# Editing a minibinder against a Xanthomonadales hemerythrin-like domain-containing protein

Target sequence: MLDMLRKLIGQPAKPAAAPAPAPNSLRQGSIPPPRAPSYDSGLVPALKNDHQELVALFEQIGRTYEARRFHEIPALLTAFKTRLEAHLLTENVRFYNYVESTLRDDAENLSLIRDFRREMNTIARGVIDFVKKYQAQGDTEGLMHGFLADYRTVGGLLVQRIQREEGNLYPLYMPT

Starting binder: NDLEARFNRLFFLLLAALGRALMRKAAERGDEEQFRRIKEYVLRLAEEFIRTNDLSPEERAEFERMKEEFARQ

Folding the sequences together gives this model.
Amino acid sequence: MLDMLRKLIGQPAKPAAAPAPAPNSLRQGSIPPPRAPSYDSGLVPALKNDHQELVALFEQIGRTYEARRFHEIPALLTAFKTRLEAHLLTENVRFYNYVESTLRDDAENLSLIRDFRREMNTIARGVIDFVKKYQAQGDTEGLMHGFLADYRTVGGLLVQRIQREEGNLYPLYMPT
Amino acid sequence: NDLEARFNRLFFLLLAALGRALMRKAAERGDEEQFRRIKEYVLRLAEEFIRTNDLSPEERAEFERMKEEFARQ
Repeated sequence: MLDMLRKLIGQPAKPAAAPAPAPNSLRQGSIPPPRAPSYDSGLVPALKNDHQELVALFEQIGRTYEARRFHEIPALLTAFKTRLEAHLLTENVRFYNYVESTLRDDAENLSLIRDFRREMNTIARGVIDFVKKYQAQGDTEGLMHGFLADYRTVGGLLVQRIQREEGNLYPLYMPT
Repeated sequence: NDLEARFNRLFFLLLAALGRALMRKAAERGDEEQFRRIKEYVLRLAEEFIRTNDLSPEERAEFERMKEEFARQ
């Protein structure tokens, strides 16, 4: 599990990396829009950076468990949840609102993005449930029974979500 | 079980729908260059997806057909 996460970070998803070719980046004006639906060429890079930080923090939780520093785990889980929730909020407010506004006159296709969003939210919920389960248990080793198995499962969910977002979802973010 | 297939199909449908919507907006503005850029980008993403994912023969045939239909726009 830790090896898979490390590959994801060290293997930059090779997504055309630097050349993330938004089909046309010439459209940004000098206006500072308050919220979506304006295109923001910095949004996807920022969301990808969030992913790197989330994976690093998740790996730190694993290393802390392996070092038997169980008393530090609840605080790390809290930090991870806070960053994850902020990331998800940015996706909802900035990414999805923009994409849905592009499809607003097409009810059938709005249903498609909403279905995709729902599937991704199911994955995110599994990650959040893990944090809640172990965040409440404090530092007692007796209550950490099952942690490593759950940690490995959640690591797989995190990788799956990141791979789908960076490989499939984020490329759909295009200027109008 | 079939979750991966659903994501693959949703991706292709979304890619085509967003591409069509953006191409239509570009056409309404008379922006022929943007129309062409969007079309080329969508076709490149579709082709890359078909090449890099482990698709069933049925999925591959369906996605190739969708790509060809999009290309005719």

All structures and binding changes described here were computed, not measured.

## Design 1: L18->K + D31->R

Binder L18, on helix 1, sat against target V99, T102, L103 and L172, while loop residue D31 had no lasting contact. The predicted effect of L18->K + D31->R on binding was a large reduction. No reliable pose emerged. Burying a charge among mostly nonpolar residues was the likely problem, though neither edit was tested alone.

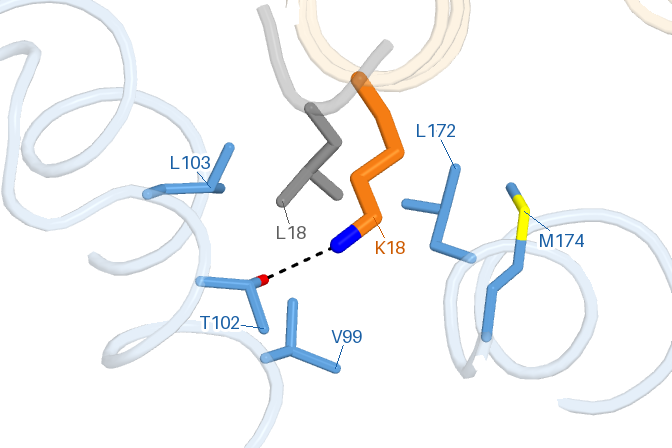
L18->K near target V99, T102, L103 and L172, with the old side chain gray, the new one orange and target residues blue. In every panel, a dashed line is a polar contact in that particular model; the text follows the consensus of the predictions, so the two can differ.

## Design 2: L14->A

L14->A shortened a helix 1 leucine that touched target L112, I113, F116 and L172. The modelled complex seemed more loosely bound than with the starting binder, still the working design. Alanine only grazed I113 and L172, probably leaving a gap, and binder E4 lost its salt bridge to target R164.

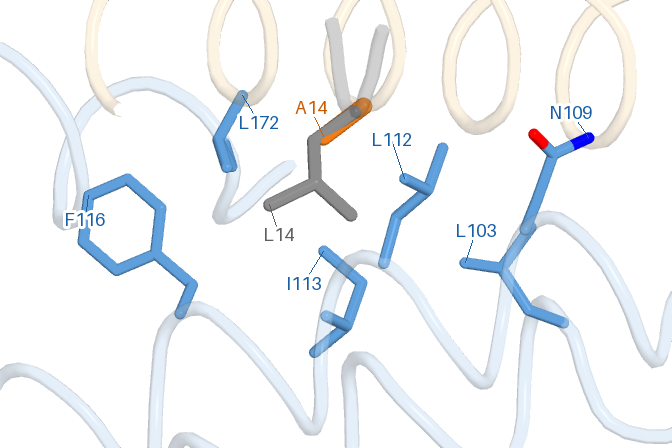
L14->A beside target L112, I113, F116 and L172.

## Design 3: L14->F

L14->F put an aromatic ring into the same nonpolar patch. The predicted binding call was a loss. Phenylalanine reached target V99, L103, I113, L169 and L172 but left L112 and F116, suggesting that shape mattered here as well as hydrophobicity.

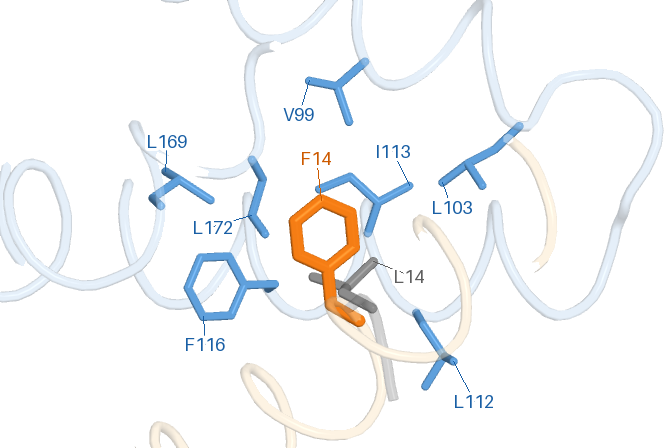
L14->F among target V99, L103, L112, I113, F116, L169 and L172.

## Design 4: L14->E

L14->E swapped that leucine for an acid. For predicted binding, this was very harmful. The binder could not be placed reliably, plausibly because a carboxylate would have to shed water there without gaining a polar partner.

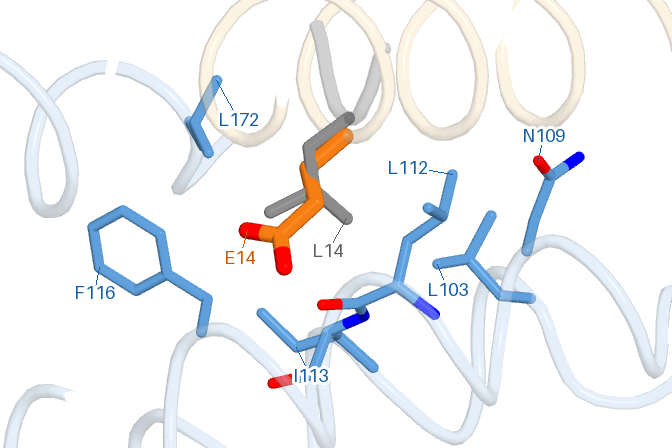
L14->E laid onto the earlier pose, near target L112, I113, F116 and L172.

## Design 5: R29->T

R29->T replaced a helix 1 arginine that hydrogen-bonded to the backbone of target T176. Judged against the working design, the computed effect on binding was a reduction. Threonine made no lasting contact and was probably too short to reach.

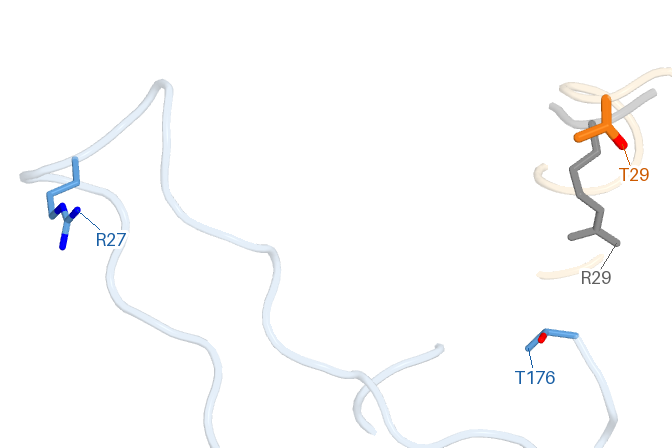
R29->T with target R27 and T176.

## Design 6: L10->E

Binder L10, on helix 1, rested against target L112, D115 and F116. With L10->E, the modelled complex seemed about as tightly bound, and the edit was not kept. Glutamate only brushed F116, while binder F7 gained a backbone hydrogen bond to target N168. Position 10 may have been exposed enough to keep a charge hydrated.

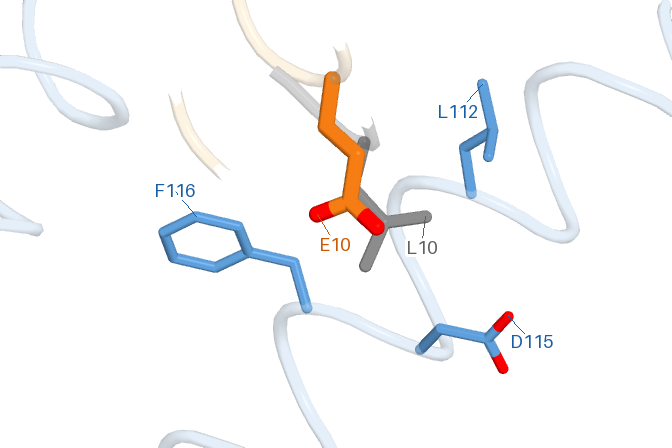
L10->E beside target L112, D115 and F116.

## Design 7: F7->I + F11->K

On binder helix 1, F7 contacted target F116, E119, M120 and R164, and F11 met target N168 and L172. The predicted binding call for F7->I + F11->K was a large loss. No dependable pose remained. Losing aromatic surface or adding a charge could each have been responsible.

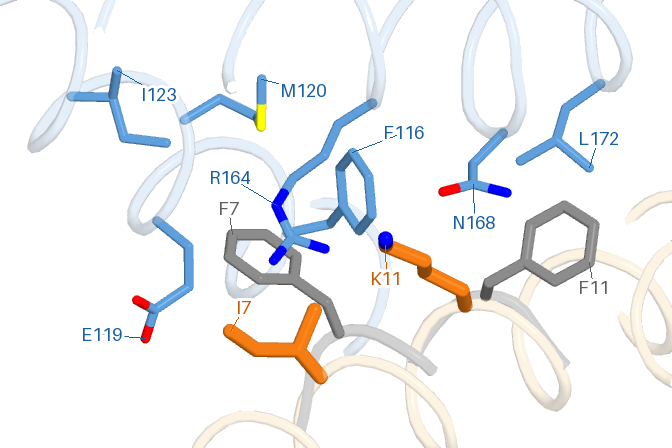
F7->I + F11->K laid onto the earlier pose, near target F116, M120, R164, N168 and L172.

## Design 8: R6->K + D31->Y

Binder R6, on helix 1, formed a salt bridge with target E119, while D31 had no steady partner. For binding, R6->K + D31->Y was predicted to be very harmful. The pose became uncertain. Since lysine retained the positive charge, the contacts did not explain so large a drop.

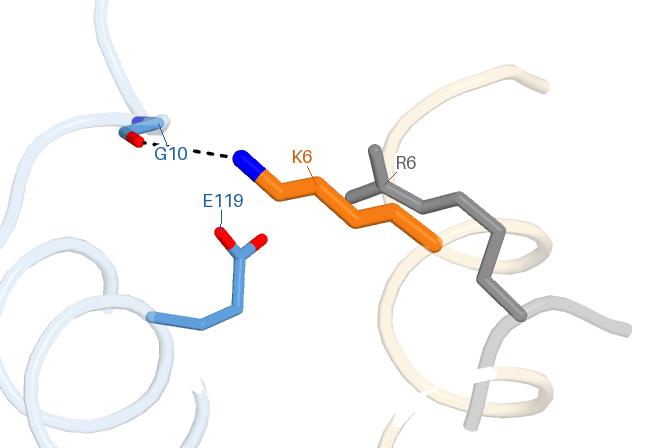
R6->K with target G10 and E119.

## Design 9: L14->H + A17->I

L14->H + A17->I changed both the leucine facing the target's I113 patch and a helix 1 alanine touching target N109. The expected effect on binding was a large reduction. There was no trustworthy pose. Polar histidine likely suited the patch poorly, although the bulkier isoleucine may have contributed.

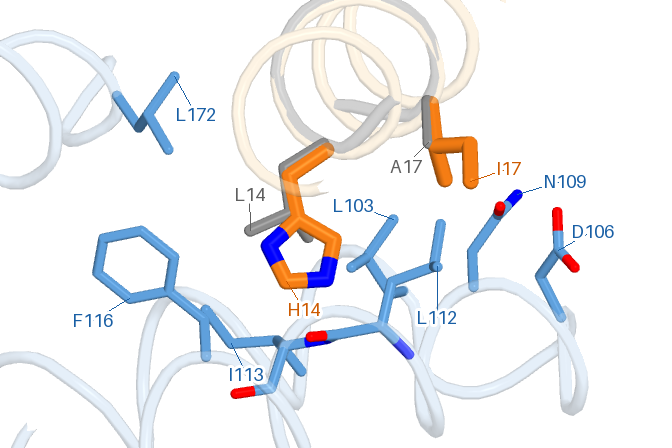
L14->H + A17->I laid onto the earlier pose, near target N109, L112, I113 and F116.

## Design 10: A17->Q

A17->Q lengthened the side chain next to target N109. The modelled complex seemed about as tightly bound, so alanine stayed. Glutamine also touched N109, apparently fitting without adding anything useful.

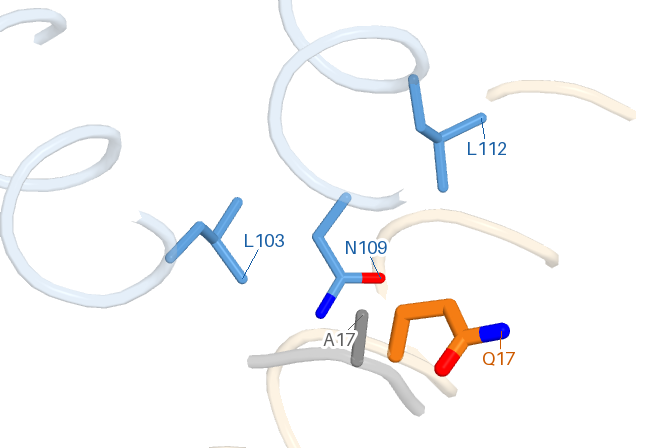
A17->Q beside target L103, N109 and L112.

## Design 11: L14->D

L14->D placed a short acid where leucine met target L112, I113, F116 and L172. The computed binding call was a large loss. As with glutamate, no reliable pose emerged, again pointing to the cost of burying charge.

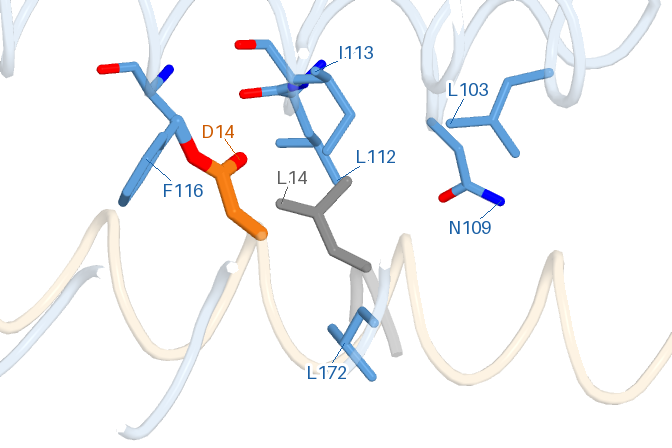
L14->D near target L112, I113, F116 and L172.

## Design 12: F11->W

F11->W enlarged the ring that lay against target N168 and L172. For predicted binding, it was highly beneficial, and this became the working design.

The pose shifted, and tryptophan engaged target F116, M120, R164, E165 and L169. Binder L14 traded target L112 and L172 for L169, binder L22 picked up L172, and the salt bridge from binder E4 to R164 disappeared. The broad indole probably anchored the helix by spanning nonpolar side chains and the carbon stems of charged ones.

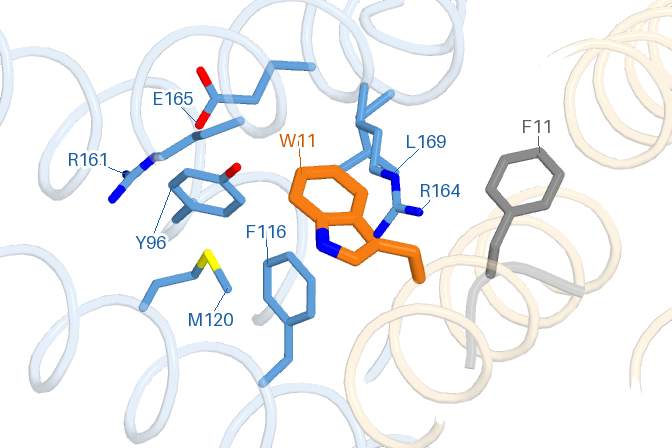
F11->W among target F116, M120, R164, E165 and L169.

## Design 13: F7->M + N8->Q

In the new pose, binder F7 touched target E119 and I123, and its neighbour N8 hydrogen-bonded to target R164. With F7->M + N8->Q, the modelled complex seemed more loosely bound. The binder moved, with methionine meeting target F116, E119, M120 and R164 and glutamine finding no partner. Binder W11 lost M120 and R164, so a disturbed anchor may have added to the cost of the missing hydrogen bond.

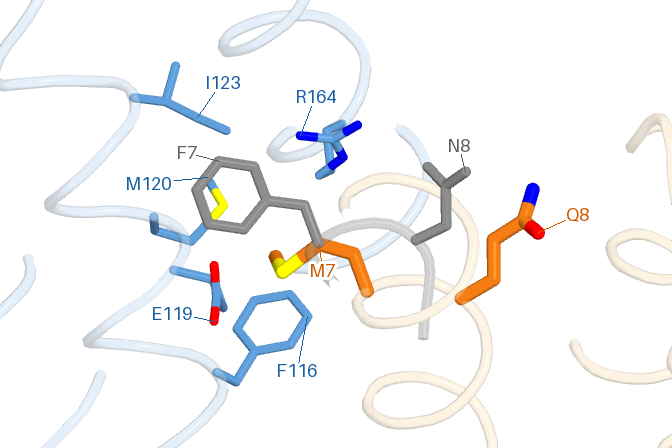
F7->M + N8->Q with target F116, E119, M120, I123 and R164.

## Design 14: R6->N

R6->N removed the charge paired with target E119. For binding, it was predicted to be harmful. Asparagine still hydrogen-bonded to E119, but the pose shifted and binder N8 lost its bond to target R164. Arginine's reach and charge may together have held the helix in place.

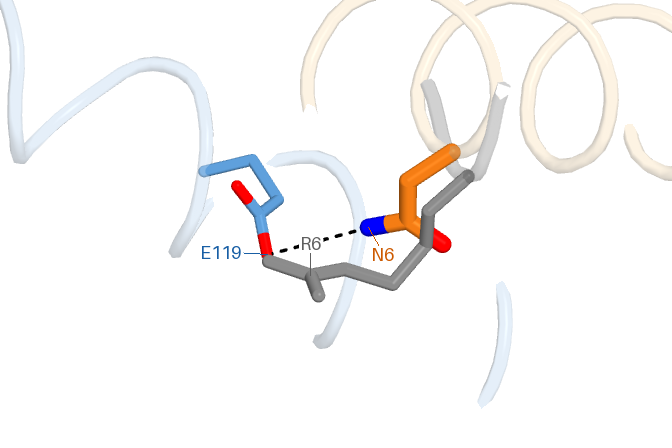
R6->N at target E119, with the old binder laid onto the new pose.

## Design 15: Y41->L + E48->D

On binder helix 2, Y41 touched the target's A17, P171 and L172, while E48 had no lasting contact. The predicted effect of Y41->L + E48->D on binding was an improvement, and both edits joined W11 in the working design.

Leucine kept P171 and L172, aspartate just reached target N168, and binder L10 gained target F116. A compact aliphatic side chain may have suited that nonpolar loop, but neither edit could be credited alone.

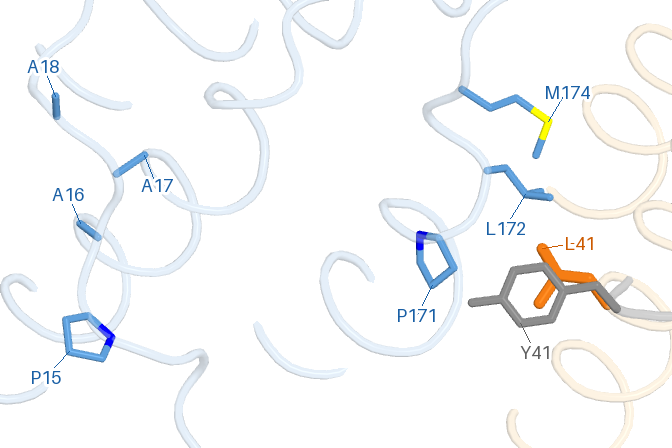
Y41->L near target A17, P171, L172 and M174.

## Design 16: K25->Y + V42->L

Binder K25, on helix 1, lay along target T102 and T176, and V42, on helix 2, grazed target L172. With K25->Y + V42->L, the modelled complex seemed much more loosely bound. Tyrosine kept only T176, and leucine had no steady contact. Binder W11 lost target M120 and E165, and binder L14 lost target L169, suggesting that added bulk unseated the core.

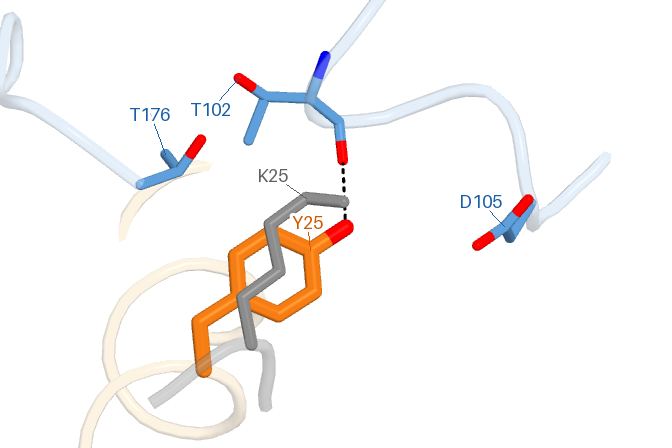
K25->Y beside target T102, D105 and T176.

## Design 17: Q34->K

Q34->K changed a helix 2 residue in light contact with target M174. The predicted binding call was essentially no change, and it was not carried forward. Lysine hydrogen-bonded to the backbone of target P175, perhaps merely replacing a bond to water.

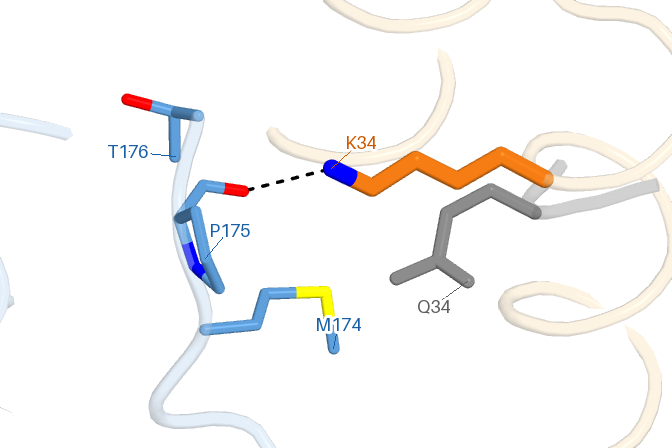
Q34->K with target M174, P175 and T176.

## Design 18: L22->A + R29->Q

On binder helix 1, L22 covered target T102, L172 and M174, and R29 bonded to the backbone of target T176. For predicted binding, L22->A + R29->Q was very harmful. Neither replacement held a contact, and binder W11 lost target M120, R164 and E165. This end of the helix probably helped keep the anchor seated.

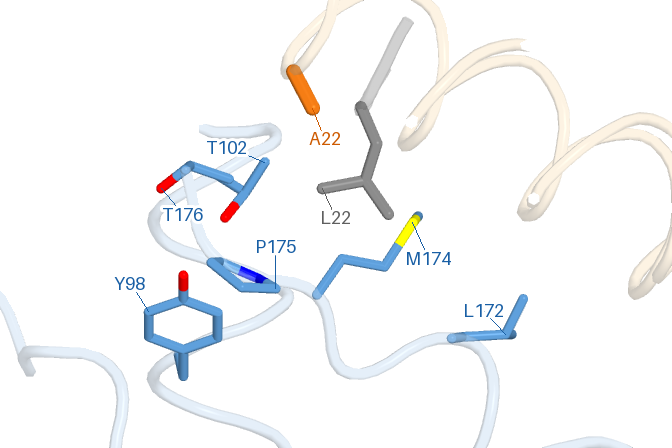
L22->A near target T102, L172 and M174.

## The resulting binder

The best design came from design 15, carried F11->W + Y41->L + E48->D, and was predicted to bind far better than the start.

Final binder: NDLEARFNRLWFLLLAALGRALMRKAAERGDEEQFRRIKELVLRLAEDFIRTNDLSPEERAEFERMKEEFARQ

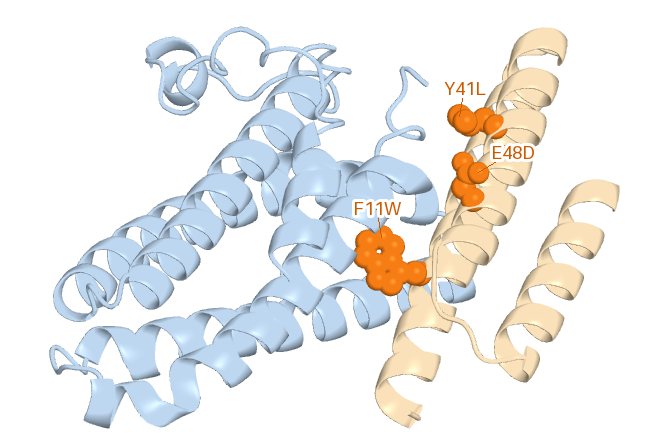
The final complex, with the target pale blue, the binder pale orange and side chains changed from the start as orange spheres.

## What this target wants from a binder

The predictions favored a nonpolar stripe along binder helix 1: tryptophan at 11 against target F116, M120 and L169, leucine at 14 against I113 and F116, and leucines at 18 and 22 around T102 and L172. On helix 2, binder L41 and L45 covered target P171 and L172.

Around that core, they favored long arginines at binder positions 6 and 29, reaching target E119 and the T176 backbone. Binder F7, N8 and K25 also looked worth keeping, though, like L18 and L22, they were changed only in paired edits. Positions 10, 17 and 34 tolerated the polar replacements tried.

The predictions argued against making binder position 14 charged, smaller or aromatic, and against changes that pulled W11 away from target M120, even when new contacts appeared elsewhere.